Designing a nanobody against translation initiation factor 2 subunit beta

Our target is the beta subunit of translation initiation factor 2 from the archaeon Methanothermobacter thermautotrophicus. The site we are looking at is mostly helical, bordered by loops, with hydrophobic and charged side chains lying close together.

Here is the target: MDDYEKLLERAIDQLPPEVFETKRFEVPKAYSVIQGNRTFIQNFREVADALNRDPQHLLKFLLRELGTAGNLEGGRAILQGKFTHFLINERIEDYVNKFVICHECNRPDTRIIREGRISLLKCEACGAKAPLKNV

And here is the starting binder, a nanobody of 124 residues: DVQLVESGGGLVQPGGSLRLSCAASGFTIGIPNMGWFRQAPGKEREFIGAILRLSGATYYAVSEKGRFTISRDNSKNTLYLQMNSLRPEDTAVYYCAAKDSGKGRTDPYDFDYWGQGTLVTVSS

Co-folded model of the target and the binder:
């Protein structure tokens, strides 16, 4: 499928519409810098928005996983401690795996819903619901 | 059970290239975060780089000078290390490592599973 510009044009003409839905899910990349004893995730709001998730929910997860404190400020997250770019993005992928990806169909078309006291991951693609631990 | 099997090591001349492979199997949660380490004689094991499970993003040790490239073929559960412009100081046992993406960690170099290693010797 990668015979690029020429093949793409011909492939579009000859493929049924459903084949064009092979869209890859791309985990957004966080950009972080260490300044003193703090780590700033500069594009934090953009990361949360790309995941279609509440920035506070994502932040709370990161703080728990990294064992630290922090807050949101003007679209960025501020963490106490020195955390590498590698570690930050590794933890964000853990969040995506736990709170974004449907484990029945592997699609990211999900949302977090509450039924009573329980949070569920609801898949809009396949309809699956799975219980979530609170962050 | 979890297995990581490195291959592709051997003797190569300085300036040469070599591609290492690591076949991964036995993971219950699918494709893990994976990385490469090496240990030269008389030295501590050192991190080379890693690749993240979902995005395929790669991260390299600061000392790496762009001579090494990590890639992965998800359809074969195989991790690769392409090494170019090899030097005698690259002589080491090279290890493939993996960790579950779901475990919280504050040390990104703490990996759960290790291969047996493959020897790379760079010598004229």
């Amino acid at each position: 499928m990668d015979d690029y510009e020429k093949l793409l044009e011909r492939a579009i003409d000859q493929l049924p519409p459903e084949v064009f839905e092979t869209k890859r899910f791309e985990v957004p990349k966080a950009y972080s810098v260490i300044q003193g004893n703090r780590t700033f995730i500069q594009n934090f709001r953009e990361v949360a928005d790309a995941l279609n998730r509440d920035p506070q929910h994502l932040l709370k997860f990161l703080l728990r996983e990294l064992g630290t404190a922090g807050n949101l400020e003007g679209g960025r997250a501020i963490l106490q401690g020195k955390f590498t770019h590698f570690l930050i993005n590794e933890r964000i992928e853990d969040y995506v795996n736990k709170f974004v990806i449907c484990h029945e169909c592997n699609r990211p078309d999900t949302r977090i819903i509450r039924e009573g006291r329980i949070s569920l991951l609801k898949c809009e693609a396949c309809g699956a619901k799975a219980p979530l631990k609170n962050v | 059970d979890v297995q990581l099997v490195e291959s592709g090591g051997g003797l190569v001349q300085p300036g040469g290239s070599l591609r290492l492979s690591c076949a991964a199997s036995g993971f219950t949660i699918g494709i893990p975060n994976m990385g490469w380490f090496r240990q030269a004689p008389g030295k501590e094991r050192e991190f080379i780089g890693a690749i993240l499970r979902l995005s395929g993003a790669t991260y390299y040790a600061v000392s790496e000078k762009g001579r090494f490239t990590i890639s992965r073929d998800n359809s074969k559960n195989t991790l690769y290390l392409q090494m170019n412009s090899l030097r005698p100081e690259d002589t080491a046992v090279y290890y493939c490592a993996a960790k579950d993406s779901g475990k919280g960690r504050t040390d990104p170099y703490d990996f759960d599973y290790w291969g047996q290693g493959t020897l790379v010797t760079v010598s004229s």

Every structure and outcome here is a computed prediction, so real binding may differ. Residues are numbered sequentially along each chain, not by an antibody scheme.

At the outset, the binder's CDR2 loop lies across target F86, N89 and E93. N33 in CDR1 hydrogen-bonds to target E90, and CDR3 reaches target L66, F86, L87, E90 and R91. Substitutions are always in the binder, and each mutant is made from and compared with the best design so far, which we call the parent sequence.

1. We begin with I31->T + K99->R + T106->L. I31 in CDR1 has no steady contact, while in CDR3, K99 forms a salt bridge with target E90 and T106 rests on target L66. Where these substitutions are made, predicted affinity climbs sharply, and this becomes the parent sequence. R99 keeps the salt bridge and also lies against target F86, though it nears the like charge of target R91. L106 stays on target L66, and some contacts elsewhere drop away. Longer side chains at 99 and 106 may cover these hydrophobic residues better, but we cannot credit either alone.

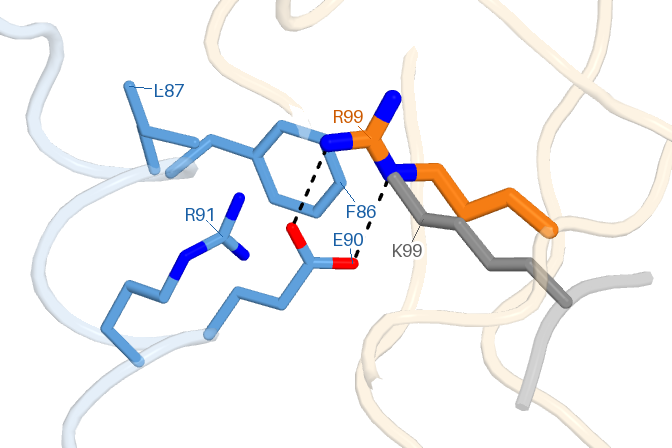
K99->R beside target F86, L87, E90 and R91, with the old side chain gray, the new one orange and target residues blue. Throughout, dashed lines are the polar contacts of just the one model drawn; the discussion ignores those that don't recur across predictions.

2. Now take S101->P + G104->P + R105->Y, all in CDR3. S101 touches target E90 and hydrogen-bonds to target D94, G104 grazes target E65 and R91, and R105 has a backbone hydrogen bond to that same R91. This variant is predicted to engage the target slightly more strongly than the parent sequence, which it replaces. P101 has no steady contact, and the other two positions keep theirs. Perhaps the prolines stiffen the loop, or it helps to remove a positive charge near target R91.

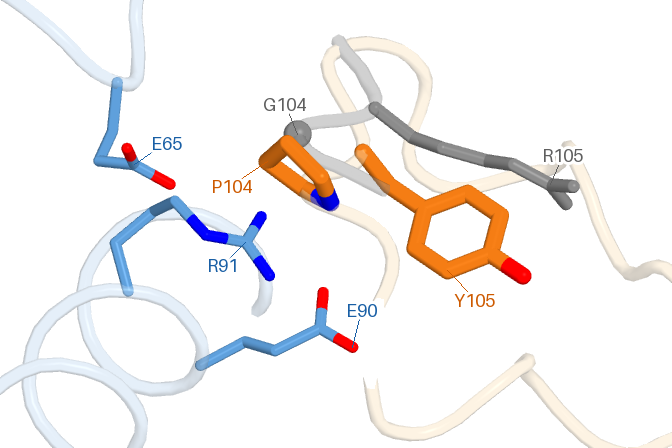
R105->Y and G104->P with target E65, E90 and R91.

3. P32->H + A57->S + G102->S changes one residue in each CDR, none in steady contact with the target. Under these substitutions, the interface is expected to weaken, so we keep the parent sequence. The new residues make no steady contact either, yet R99 loses its hold on target E90 and F86, and Y105 trades its backbone bond for packing against target L87 and R91. The cause is probably indirect, through loop shape.

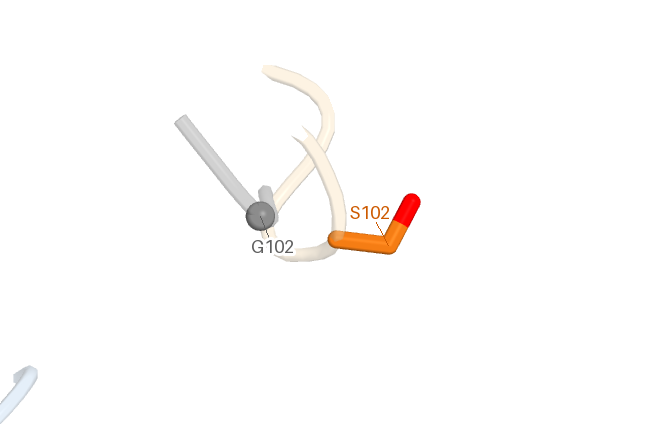
G102->S, with no target residue near enough to draw.

4. In G102->S + Y105->R + P108->V, the glycine has no steady partner, Y105 has the backbone bond to target R91, and P108 sits on target F86. The predicted effect on binding is negative, and the mutant is set aside. R105 keeps the bond and V108 adds target T84, so the contacts do not explain the decline. Returning a positive charge near target R91 is one possibility.

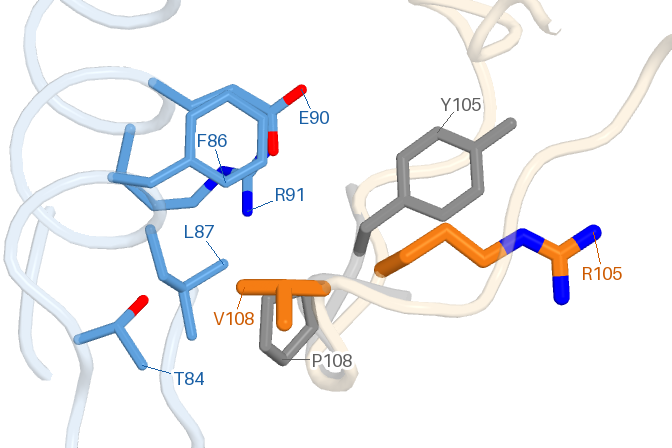
P108->V and Y105->R with target T84, F86, L87, E90 and R91.

5. Next comes A57->S + K103->R + P108->V. A57 makes no steady contact, K103 brushes target R91, and P108 rests on target F86. In this model, the trio appears to leave the binder about as good at binding as before, so the parent sequence stays. V108 adds target L87 and P104 settles against target E65, while the backbone bond to target R91 passes from Y105 to R103. This looks like a rearrangement with little net benefit.

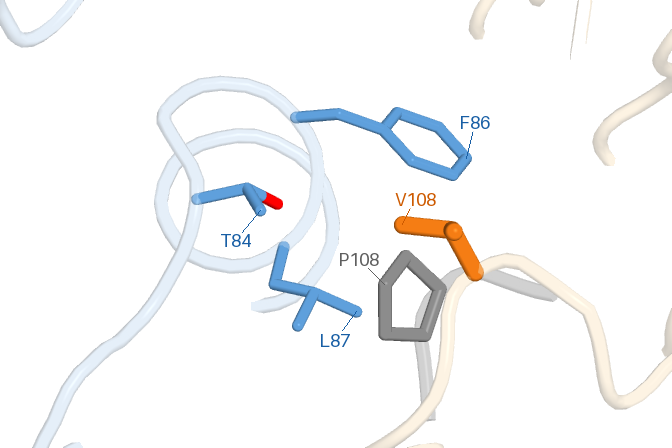
P108->V with target T84, F86 and L87.

6. Consider Y59->F + Y105->E + F111->W. Y59 in CDR2 lies against target K29, H85, F86 and N89, hydrogen-bonding to the last. In CDR3, Y105 has its backbone bond to target R91, and F111 touches target F86. The combination renders the binder far less potent in predicted binding, and we discard it. The pose shifts, F59 lacks the hydroxyl to bond with target N89, and L106 leaves target L66. W111 stays on target F86, and E105 gains a salt bridge to target R91 but sits near the negative target E90. Both the missing hydroxyl and that repulsion could contribute.

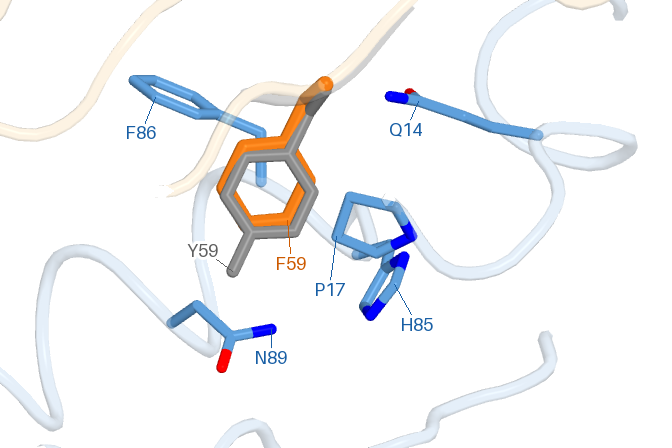
Y59->F with target Q14, P17, H85, F86 and N89, the old binder overlaid on the new pose.

7. We turn to L52->N + R99->H + L106->M. L52 in CDR2 nestles among target F86, N89, E90 and E93, R99 touches target F86 and pairs with target E90, and L106 covers target L66. Where these changes are made, predicted affinity falls steeply, and the parent sequence stands. The model cannot place this binder reliably, so we have no new contacts to read. Plausibly, asparagine gives up hydrophobic packing and the shorter, mostly neutral histidine gives up the salt bridge.

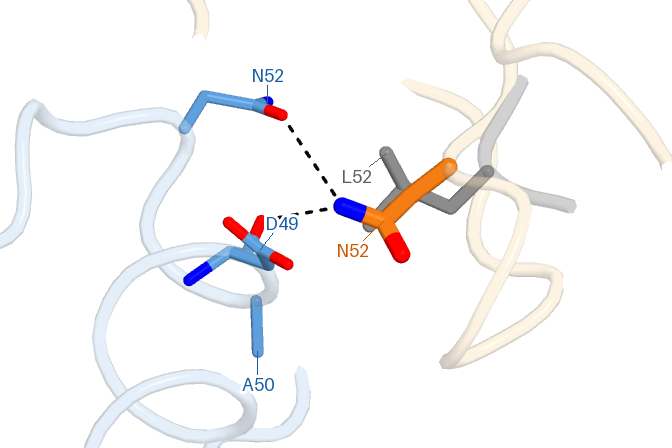
Binder L52->N with target D49, A50 and N52, the old binder overlaid on the new pose.

8. With P32->Y + P104->F + Y105->G, we replace a proline without steady contact, another that grazes target E65 and R91, and the tyrosine bonded to target R91. This variant is predicted to engage the target less strongly than the parent sequence and is dropped. F104 leans on target E65, G105 keeps the backbone bond, and framework residues S17 and R19 reach target R10 and D13. These added contacts do not account for the loss, though a more flexible CDR3 might.

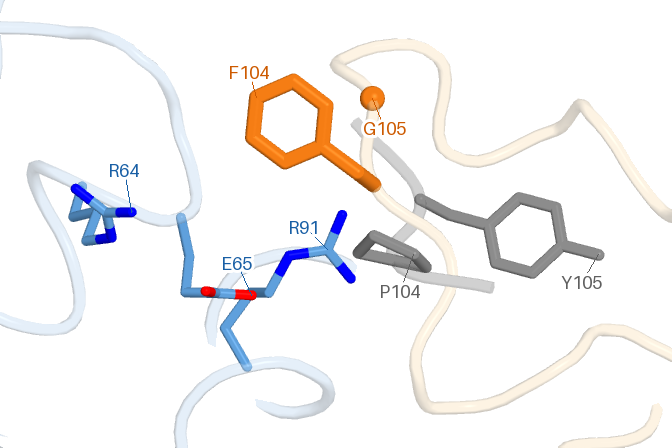
Y105->G and P104->F with target R64, E65 and R91, the old binder overlaid on the new pose.

9. Now consider L52->N + S55->H + P108->W. L52 touches target F86, N89, E90 and E93, S55 meets target V27 and hydrogen-bonds to target E93, and P108 lies on target F86. Under these substitutions, the interface is expected to become much weaker, so none is kept. No trustworthy pose emerges. Having seen this twice with L52->N, we may suspect it, but the bulkier residues at 55 and 108 could also crowd the interface.

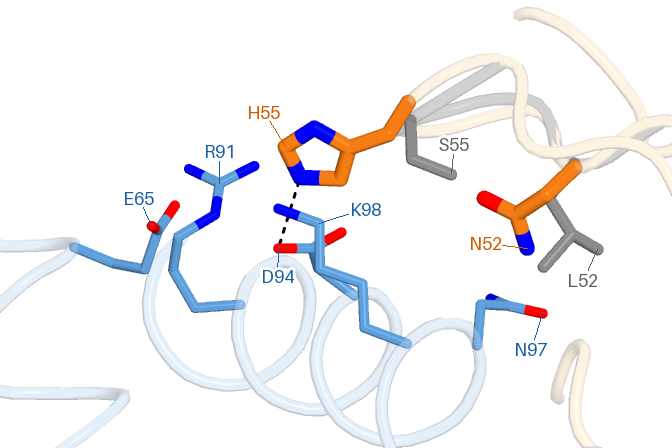
S55->H and L52->N with target E65, R91, D94, N97 and K98, the old binder overlaid on the new pose.

10. In T31->S + K103->R + P108->V, the threonine has no steady partner, K103 skims target R91, and P108 contacts target F86. The computed effect on binding is essentially neutral, leaving the parent sequence in place. V108 only brushes target T84 and F86. As in mutant 5, R103 takes over the backbone bond to target R91 and P104 meets target E65, again suggesting an even exchange.

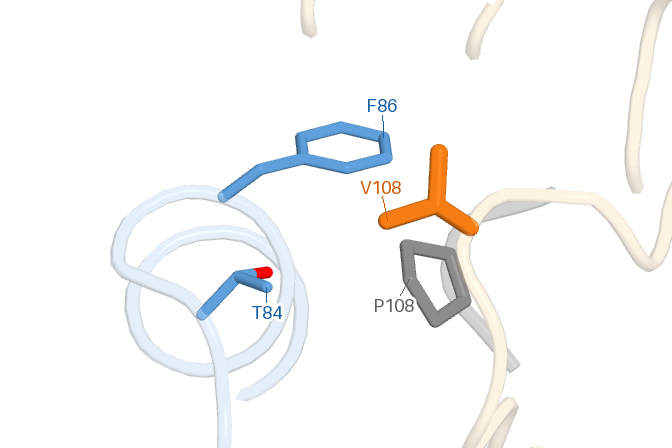
P108->V with target T84 and F86.

11. D107->N + P108->V + Y109->G changes three neighbours in CDR3, of which only P108 has a steady contact, with target F86. In this model, the set appears to leave the binder slightly better at binding, and it becomes the parent sequence. V108 spans target T84, F86 and L87, N107 grazes that leucine, and G109 has no steady contact. Branched, hydrophobic valine seems to suit this patch, but it has appeared in three mutants with no gain, so its neighbours probably matter.

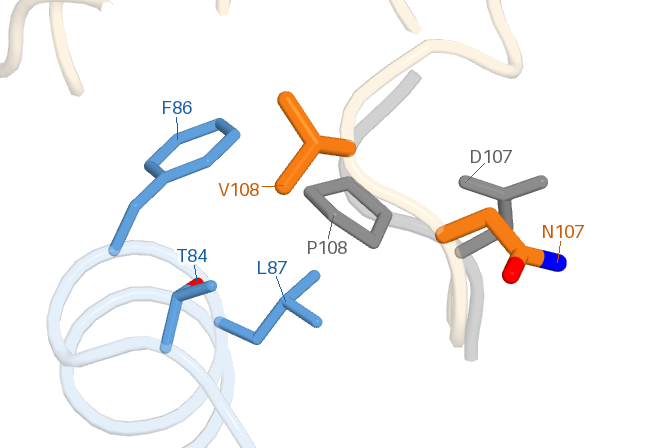
P108->V and D107->N with target T84, F86 and L87.

12. Next is K103->R + L106->K + V108->P. K103 brushes target R91, L106 rests on target L66, and V108 covers target T84, F86 and L87. These substitutions render the binder far less potent in modelled binding, and we leave them behind. The pose moves, K106 only skims target F83 and L87, and P108 keeps just target T84. L54 and R99 also lose packing on target E93 and F86, respectively. Disturbing two hydrophobic contacts together may unseat CDR3.

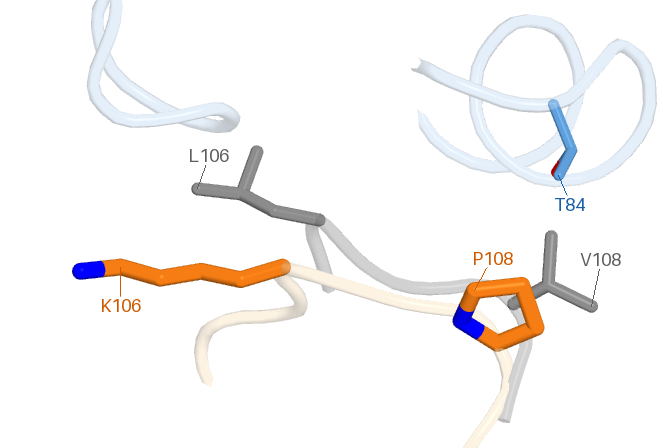
V108->P and L106->K with target T84, the old binder overlaid on the new pose.

13. Take N33->H + P104->Q + V108->F. N33 hydrogen-bonds to target E90, P104 lightly touches target E65 and R91, and V108 sits on target T84, F86 and L87. Where these substitutions are made, computed affinity drops sharply, so the parent sequence is unchanged. H33 bonds to target E90 and D94, Q104 bonds to the backbone of target R64 and E65, and F108 extends to target L8, E9 and I12. Meanwhile L54, Y59 and R99 lose target V27, K29 and F86, respectively. The larger side chains may win their contacts at the expense of the central fit.

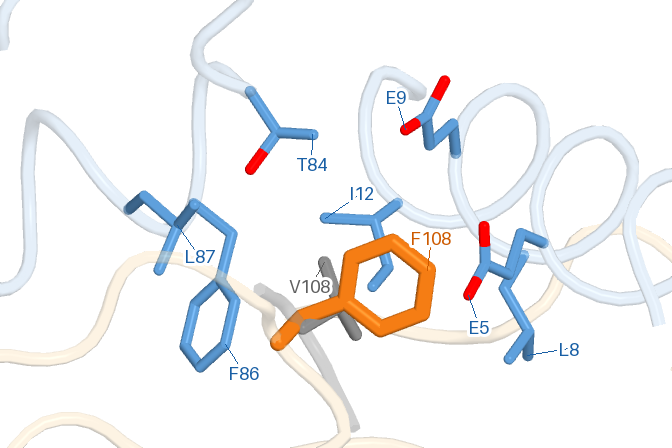
V108->F with target E5, L8, E9, I12, T84, F86 and L87, the old binder overlaid on the new pose.

14. N33->D + P104->G + V108->P revisits those positions, with their bond to target E90, light touch on target E65 and R91, and packing around target F86. This variant is predicted to engage the target far less strongly than the parent sequence and is rejected. Its placement is too uncertain to assign contacts. Aspartate at 33 could repel target E90, while the other substitutions could loosen CDR3 and reduce its packing.

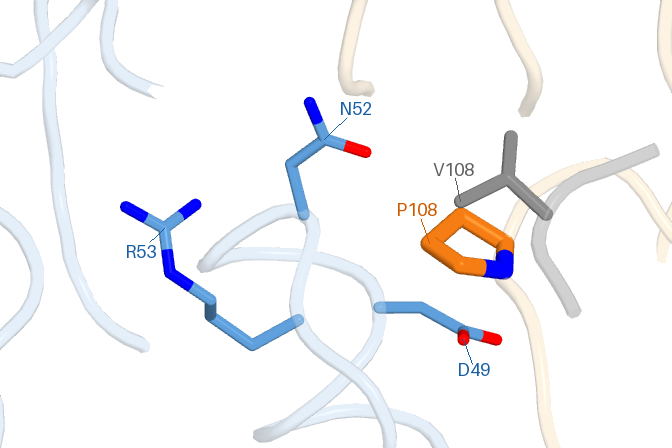
V108->P with target D49, N52 and R53, the old binder overlaid on the new pose.

15. In A57->S + G102->S + L106->K, only the leucine starts with a steady contact, on target L66. Under these substitutions, the interface is expected to become neither appreciably stronger nor weaker, and we retain the parent sequence. K106 still lies on target L66, presumably through its long hydrocarbon stem. S57 grazes target E93, F47 gains target F86, and L54 loses its backbone bond to target E93. So lysine alone probably does not explain mutant 12, and the tolerance of both serines points tentatively to P32->H in mutant 3.

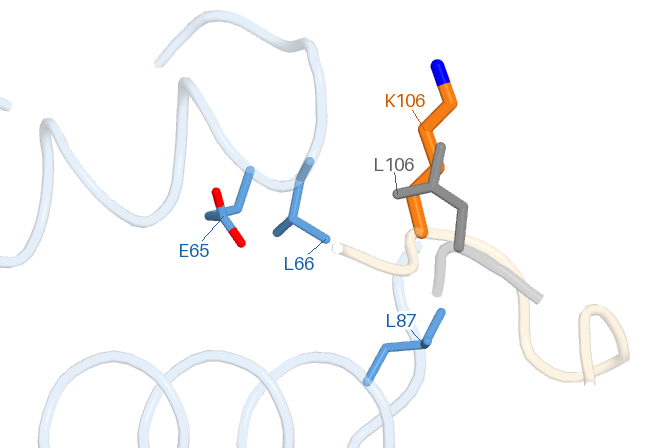
L106->K with target E65, L66 and L87.

The best design overall is therefore mutant 11, predicted to bind far better than the start. It carries I31->T + K99->R + T106->L from the one large gain, plus S101->P + G104->P + R105->Y and D107->N + P108->V + Y109->G from the two slight ones.

Here is its sequence: DVQLVESGGGLVQPGGSLRLSCAASGFTIGTPNMGWFRQAPGKEREFIGAILRLSGATYYAVSEKGRFTISRDNSKNTLYLQMNSLRPEDTAVYYCAARDPGKPYLNVGDFDYWGQGTLVTVSS

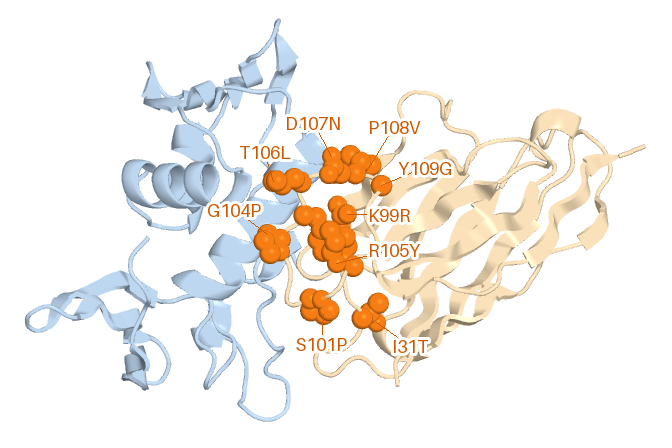
The whole final complex, with the target pale blue, the binder pale orange and side chains that differ from the start as orange spheres.

So what does this target want? Since substitutions always come in groups here, each preference is an inference. The predictions favor hydrophobic cover over target F86, supplied by binder A50, L52, Y59 and a modestly sized V108, the last alongside N107 and G109. They favor polar partners for the nearby acids: neutral N33 and positive R99 for target E90, and small, hydrogen-bonding S55 for target E93. At the edges, they favor L54 against target V27 and V96, and a side chain with some hydrocarbon length at 106 against target L66.

They disfavor combinations that make binder position 52 polar, strip the hydroxyl from 59, put an acid near target E90, or add bulky rings at binder 32 or 108. Above all, they favor preserving the fit around target F86, E90 and E93 over collecting extra contacts at the rim.